# Shaping a nanobody against an ANTAR domain-containing protein

The nanobody covered a mostly helical surface of its target, an ANTAR domain-containing protein. A helix with exposed hydrophobic side chains formed the middle of the site, flanked by a strand and by the end of another helix with its adjoining loop. All structures and binding changes came from computer prediction, not from laboratory measurement.

Target sequence: MVAVTLTCSDPAPSQLTAEAVTDLIWVHSRHEDRVEHIRTRVDLNCYRIAAAIIADTPDAATMNLRHVCERALQQAPALRGWCLALT

Starting nanobody: EVQLVESGGGLVQPGGSLTLSCAASGFTFSKNLMAWYRQAPGKKRELVAGITSVGLTSYMDSVKGRFTISRDNAKNSVYLQMNSLRAEDTAVYYCAAYERYGDRPIIYWGQGTLVTVSS

A model of the two together, with the target as the first chain:
Amino acid sequence: MVAVTLTCSDPAPSQLTAEAVTDLIWVHSRHEDRVEHIRTRVDLNCYRIAAAIIADTPDAATMNLRHVCERALQQAPALRGWCLALT
Amino acid sequence: EVQLVESGGGLVQPGGSLTLSCAASGFTFSKNLMAWYRQAPGKKRELVAGITSVGLTSYMDSVKGRFTISRDNAKNSVYLQMNSLRAEDTAVYYCAAYERYGDRPIIYWGQGTLVTVSS
Repeated sequence: MVAVTLTCSDPAPSQLTAEAVTDLIWVHSRHEDRVEHIRTRVDLNCYRIAAAIIADTPDAATMNLRHVCERALQQAPALRGWCLALT
Repeated sequence: EVQLVESGGGLVQPGGSLTLSCAASGFTFSKNLMAWYRQAPGKKRELVAGITSVGLTSYMDSVKGRFTISRDNAKNSVYLQMNSLRAEDTAVYYCAAYERYGDRPIIYWGQGTLVTVSS
């Protein structure tokens, strides 16, 4: 399992449910990303996304998860104002 | 049996508009993530737009502002309004339904409807 965090600037937009965020990530998952499992936790101003990804290394799995999340951030209006946190 | 039936494809001039429809049966439509994909000749099938069960939408960058996905749960239908069509939008468009029993969804596909944008 690898994880990333989405954060927003203050003041925070309305937060989505964990299920809604998970669905938006799934819609942006491609076959070649090799995502097997996604779990999302919603905290104040924060979405913590954990995924099981088949890759050669944990770093490669993390990069794949970041790419999927970047697509979702660019393409889902409900994620406007959110960004990937730096490592 | 899950069935997804697309309609509304056709030949249209650049700058024109089409509305695609997808009628769904054989599952509980109101709880499914739905999407439109497209596949141009020689290319991989790619996501065009998605819509969650609660109506949250997502669009690929090249169609933002031109295409609108919507759903009508009472009619078990999902729609794609396509405006300002361009030659690069030419593809077979597929309706997709995501069925989850765990975290990894099963995707059901329609047979597709052809959209041709040509002068």

Residues are numbered sequentially along each chain, not by an antibody scheme. At the start, binder L33, L47 and Y98 gathered around target V27 on the central helix. CDR2 reached toward target Q75 and A76, while CDR3 stretched from target D23 and W26 to E36 and H37 on the strand. Each mutant was made from the running best, initially this design, and compared with it.

## 1. D103Y

D103Y, in CDR3, left computed binding about the same. The tyrosine still lay against target H37 but lost the aspartate's hydrogen bond to it. The backbone of binder G102 bonded to that histidine instead, which may have compensated.

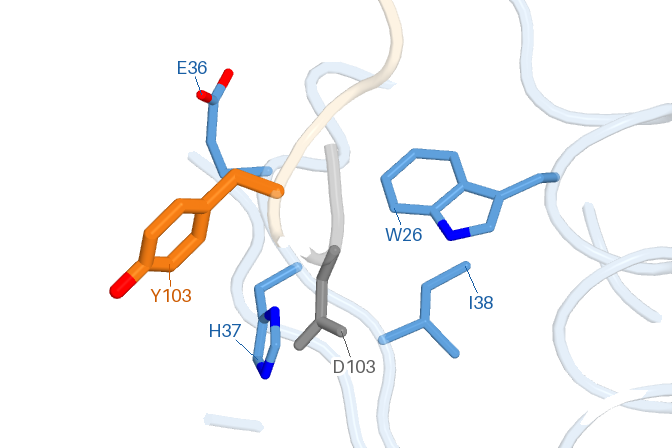
D103Y near target W26, E36, H37 and I38, with the old side chain gray, the new one orange and target residues blue. These views use one predicted model apiece and draw its polar contacts as dashes; the discussion ignores those that don't recur across predictions.

## 2. D103E

D103E was computed to be neutral. Glutamate preserved the charge but only grazed target W26, E36 and H37, suggesting that the aspartate's hydrogen bond to H37 contributed little.

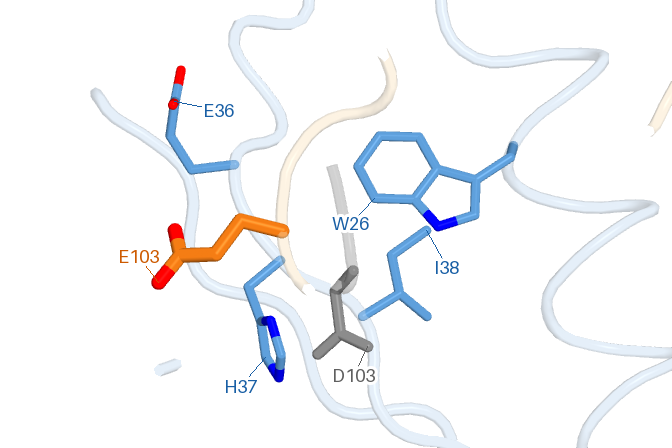
D103E beside target W26, E36, H37 and I38.

## 3. Y98F and D103P

Pairing Y98F with D103P in CDR3 made no appreciable difference to computed binding. Phenylalanine met target V27 as tyrosine had, and proline rested against target H37, hydrogen bonding to it through the backbone. The starting design remained the running best.

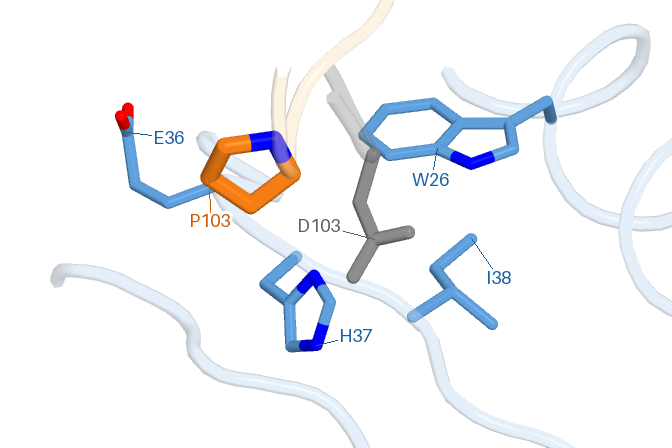
D103P with target W26, E36, H37 and I38.

## 4. S58Q

With S58Q in CDR2, computed binding went down sharply. The serine had hydrogen bonded to target H28 and to the backbone of target Q75 and A76. The mutant could not be placed reliably on the target, so its contacts are unknown, but glutamine was plausibly too long for this niche.

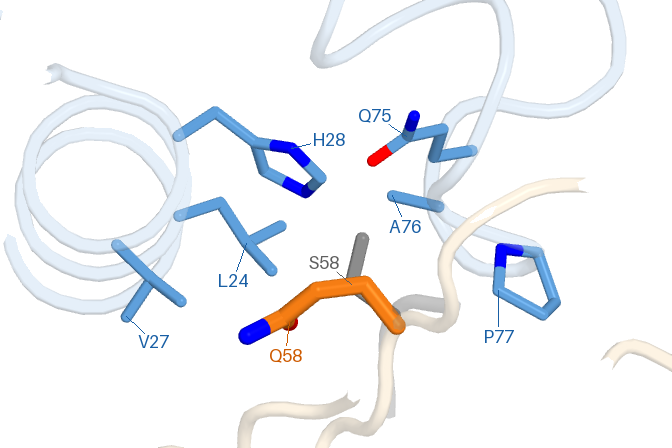
S58Q among target L24, V27, H28, Q75, A76 and P77.

## 5. T52I

The CDR2 change T52I was computed to be favorable. Threonine had touched target L24, whereas isoleucine also reached A20 and D23 on the same helix. A larger, nonpolar branched side chain probably covered this helical face more fully. The mutant became the running best.

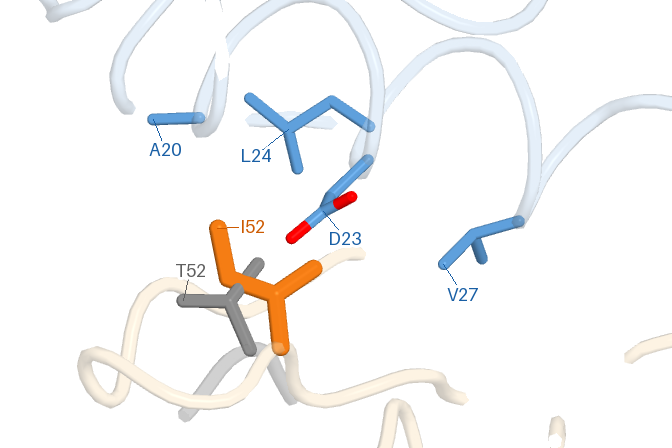
T52I beside target A20, D23, L24 and V27.

## 6. L33I and P105A

Computed binding went up with L33I in CDR1 and P105A in CDR3, and both were carried forward. Each position kept its partners: target D23 and V27 for I33, and target W26 for A105.

The surrounding contacts shifted, however. Binder R100 gained contact with target W26, binder D103 traded its hydrogen bond to target H37 for a backbone pairing with I38, and binder R104 moved from target W26 and E36 to H37. Removing proline may have let the loop settle along the strand, but neither change was tested alone.

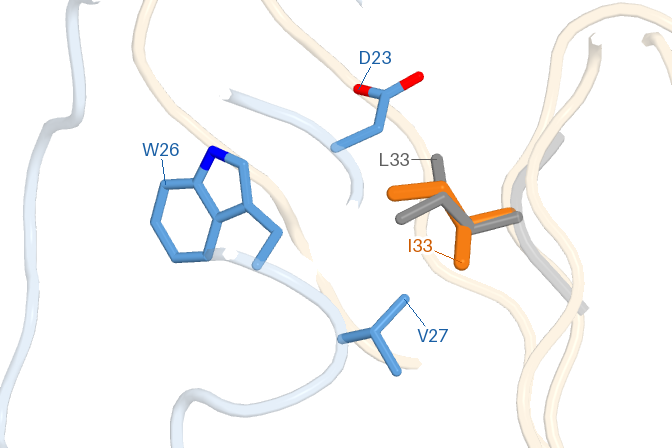
L33I with target D23, W26 and V27.

## 7. R104I

R104I, in CDR3, left computed binding essentially unchanged. Isoleucine leaned on target H37 as arginine had, so this contact apparently needed no positive charge.

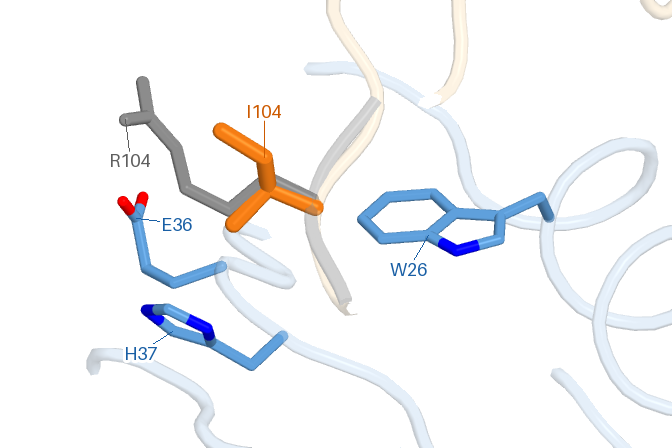
R104I near target W26, E36 and H37.

## 8. I106T

The CDR3 change I106T was computed to be neutral. Neither side chain made lasting contact with the target. Binder Y98 picked up a contact with target W26, without evident benefit.

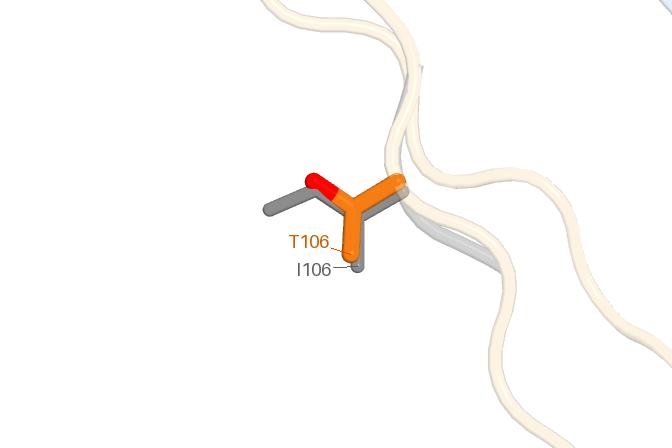
I106T, with no target residue close enough to draw.

## 9. N32S

N32S, in CDR1, sent computed binding up and joined the running best. Neither asparagine nor serine engaged the target consistently, so the contacts do not explain the gain.

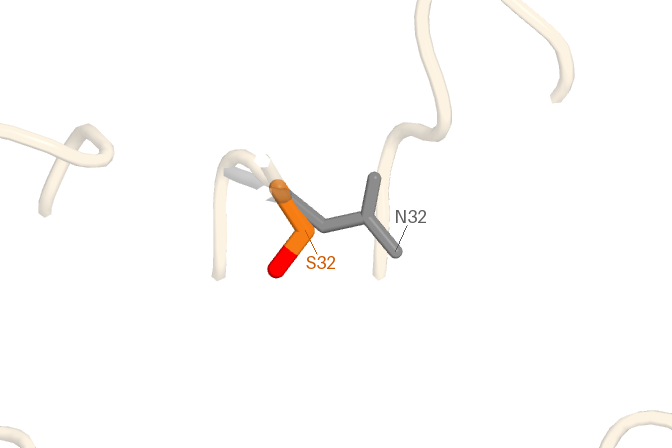
N32S, with no target residue within drawing range.

## 10. G50I and L56W

Together, the CDR2 changes G50I and L56W were computed to be strongly unfavorable. Glycine had just brushed target V27, while leucine had nestled against target L16 and A78. No dependable binding arrangement emerged for the mutant. Both changes added bulk, making crowding a reasonable guess, but either or both could have been responsible.

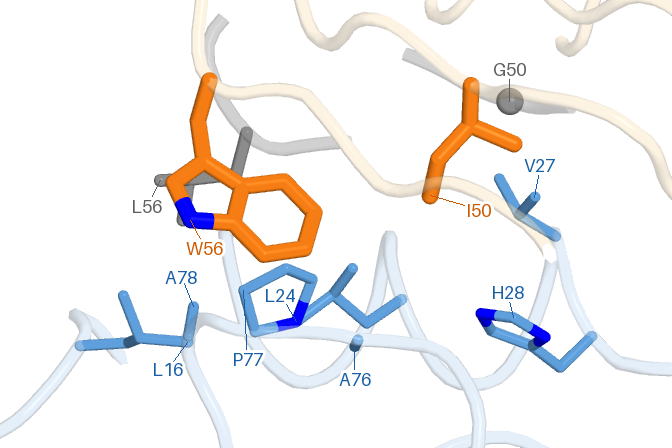
G50I and L56W among target L16, L24, V27, H28, A76, P77 and A78.

## 11. R100A and A105W

Computed binding went far down with R100A and A105W in CDR3. Arginine had formed a salt bridge with target D23, and both original residues had touched target W26. The mutant's placement was uncertain. Alanine cannot supply that salt bridge, and tryptophan may have been too large, but this mutant could not separate the effects.

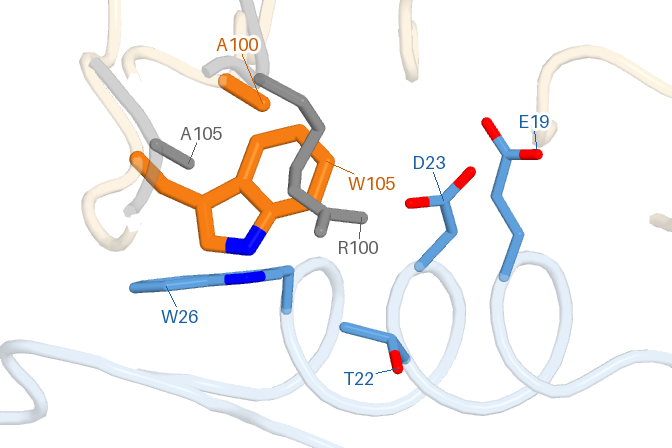
R100A and A105W laid onto the earlier design's pose, with target E19, T22, D23 and W26.

## 12. E99R

E99R reversed a charge in CDR3, and computed binding held level. Neither residue had a steady partner on the target. A hydrogen bond from binder R104 to target H37, present in the running best, disappeared at no apparent cost.

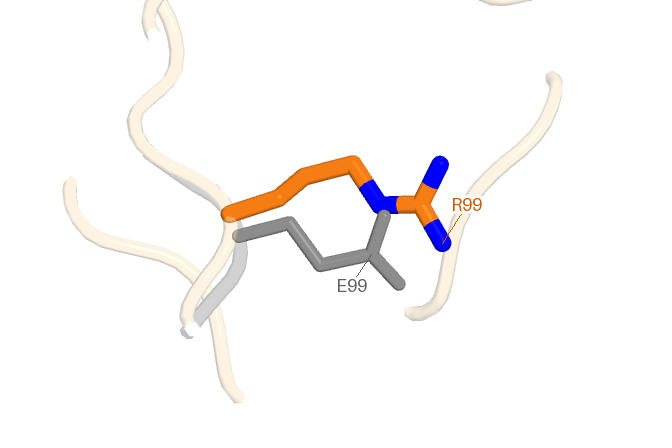
E99R, with no target residue near enough to show.

## 13. R100F

R100F was computed to be highly unfavorable. Phenylalanine maintained contact with target W26 but could not replace the salt bridge to target D23. Because this change came alone, it points to the charge pair as arginine's important contribution, one that aromatic packing apparently could not make up for.

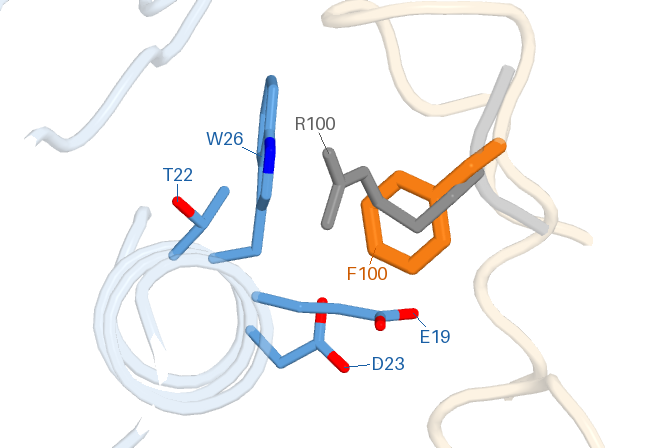
R100F beside target E19, T22, D23 and W26.

## 14. Y98F and A105V

Combining Y98F with A105V had little effect on computed binding. Both new side chains touched target W26, although F98 lost target V27. Binder R100 also slipped off target W26, and binder R104 lost its hydrogen bond to target H37. The salt bridge survived, which may explain why these losses were tolerated.

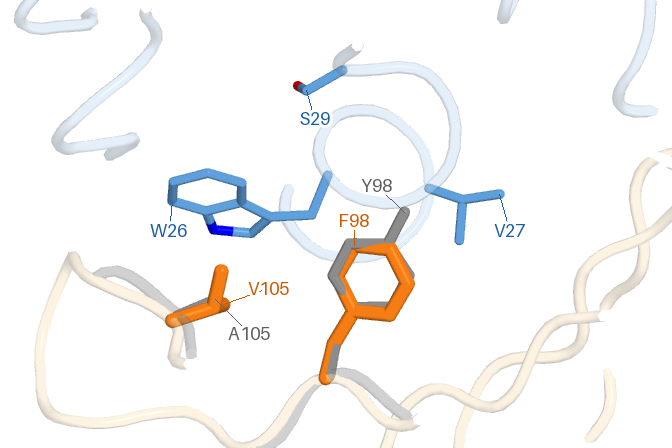
Y98F and A105V with target W26, V27 and S29.

## 15. I107T

Computed binding stayed about the same with I107T in CDR3. The position had no persistent target contact before or after, consistent with its accepting a more polar residue.

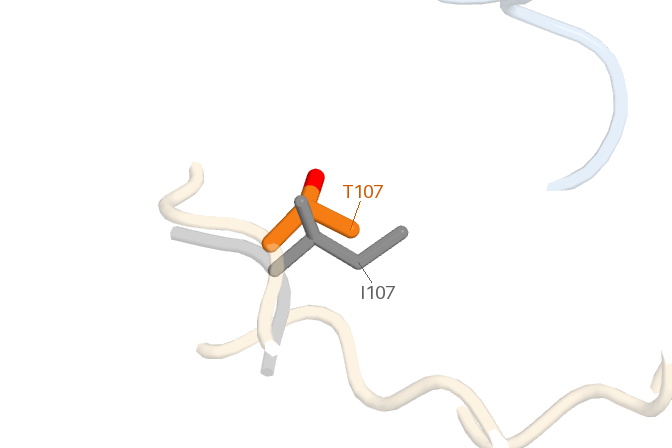
I107T, with no target residue close enough to appear.

## 16. I106T

I106T, now made in a design carrying N32S, was again computed to be neutral. As before, neither isoleucine nor threonine held a contact with the target.

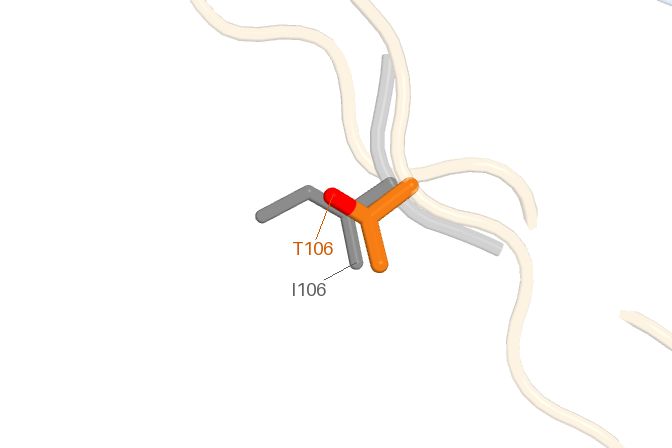
I106T, with no target residue in drawing range.

## 17. R104F

R104F scarcely moved computed binding. The ring stayed against target H37 but could not form arginine's hydrogen bond to it. Along with R104I, this suggested that charged, aliphatic and aromatic side chains could all serve here.

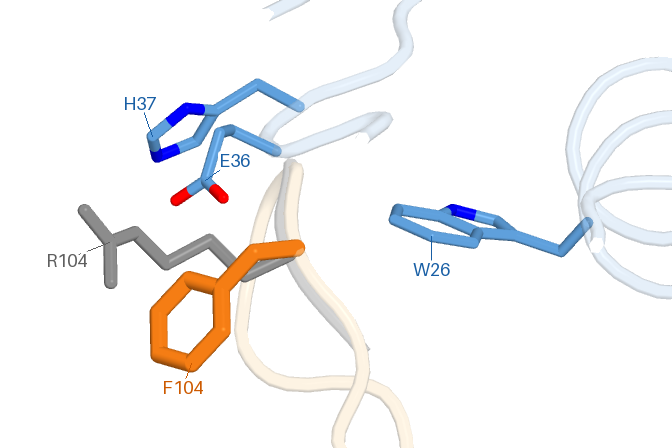
R104F near target W26, E36 and H37.

## 18. S58A

S58A was computed to make little difference. Alanine gave up the hydrogen bond and packing with target H28 while remaining against target Q75 and A76. Set beside the large predicted loss with glutamine, this implied that small size mattered more than the hydroxyl.

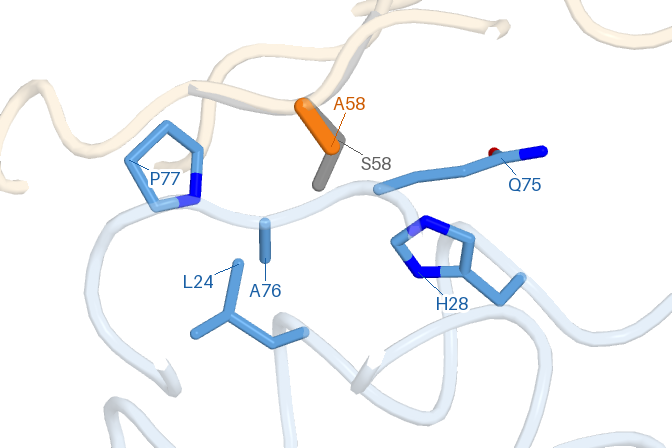
S58A among target L24, H28, Q75, A76 and P77.

## 19. T57Q

With T57Q in CDR2, computed binding was about unchanged. Both side chains only skimmed target Q75, A76 and P77, so glutamine's extra reach found no new partner.

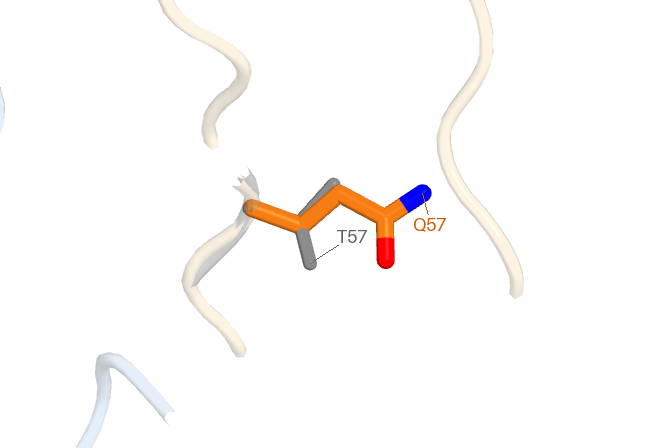
T57Q, with no target residue near enough to draw.

## What this target wants from a binder

The best design overall was mutant 9, which carried N32S, L33I, T52I and P105A. Its computed binding was far above that of the starting nanobody, and its interface was predicted with confidence.

Final nanobody: EVQLVESGGGLVQPGGSLTLSCAASGFTFSKSIMAWYRQAPGKKRELVAGIISVGLTSYMDSVKGRFTISRDNAKNSVYLQMNSLRAEDTAVYYCAAYERYGDRAIIYWGQGTLVTVSS

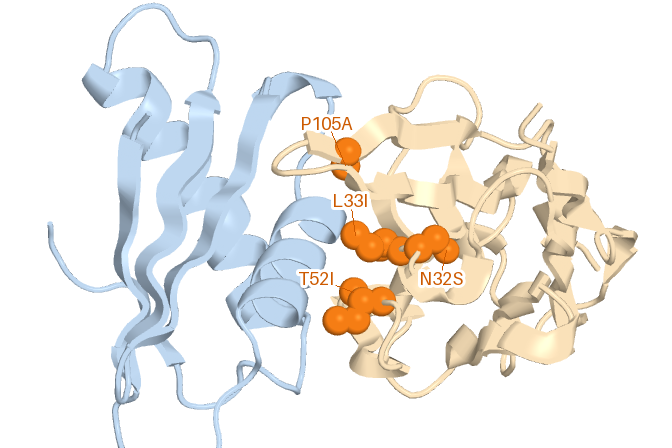
The whole final complex, with the target pale blue, the binder pale orange and side chains that differ from the start as orange spheres.

The predictions favor nonpolar cover for the central helix, together with a positive partner for target D23. Binder I52 lay across target A20, D23 and L24, binder I33, L47 and Y98 surrounded target V27, and binder R100 supplied the salt bridge. They also favor binder I33 and A105 as a pair, and S32 for reasons the contacts did not reveal.

Beside target Q75 and A76, the predictions favor a small residue, serine or alanine, at binder position 58. Nearby, binder L56 covered target L16 and A78, while binder Y59, D61 and K64 hydrogen bonded to the target's Q74–Q75 segment, although those positions were never varied. Along the target strand, binder positions 103 and 104 accepted varied chemistry.

The changes to avoid, by these predictions, are removing the arginine at binder position 100 and lengthening the side chain at 58. Bulky residues at 50, 56 and 105 also deserve caution, though that evidence came only from paired changes.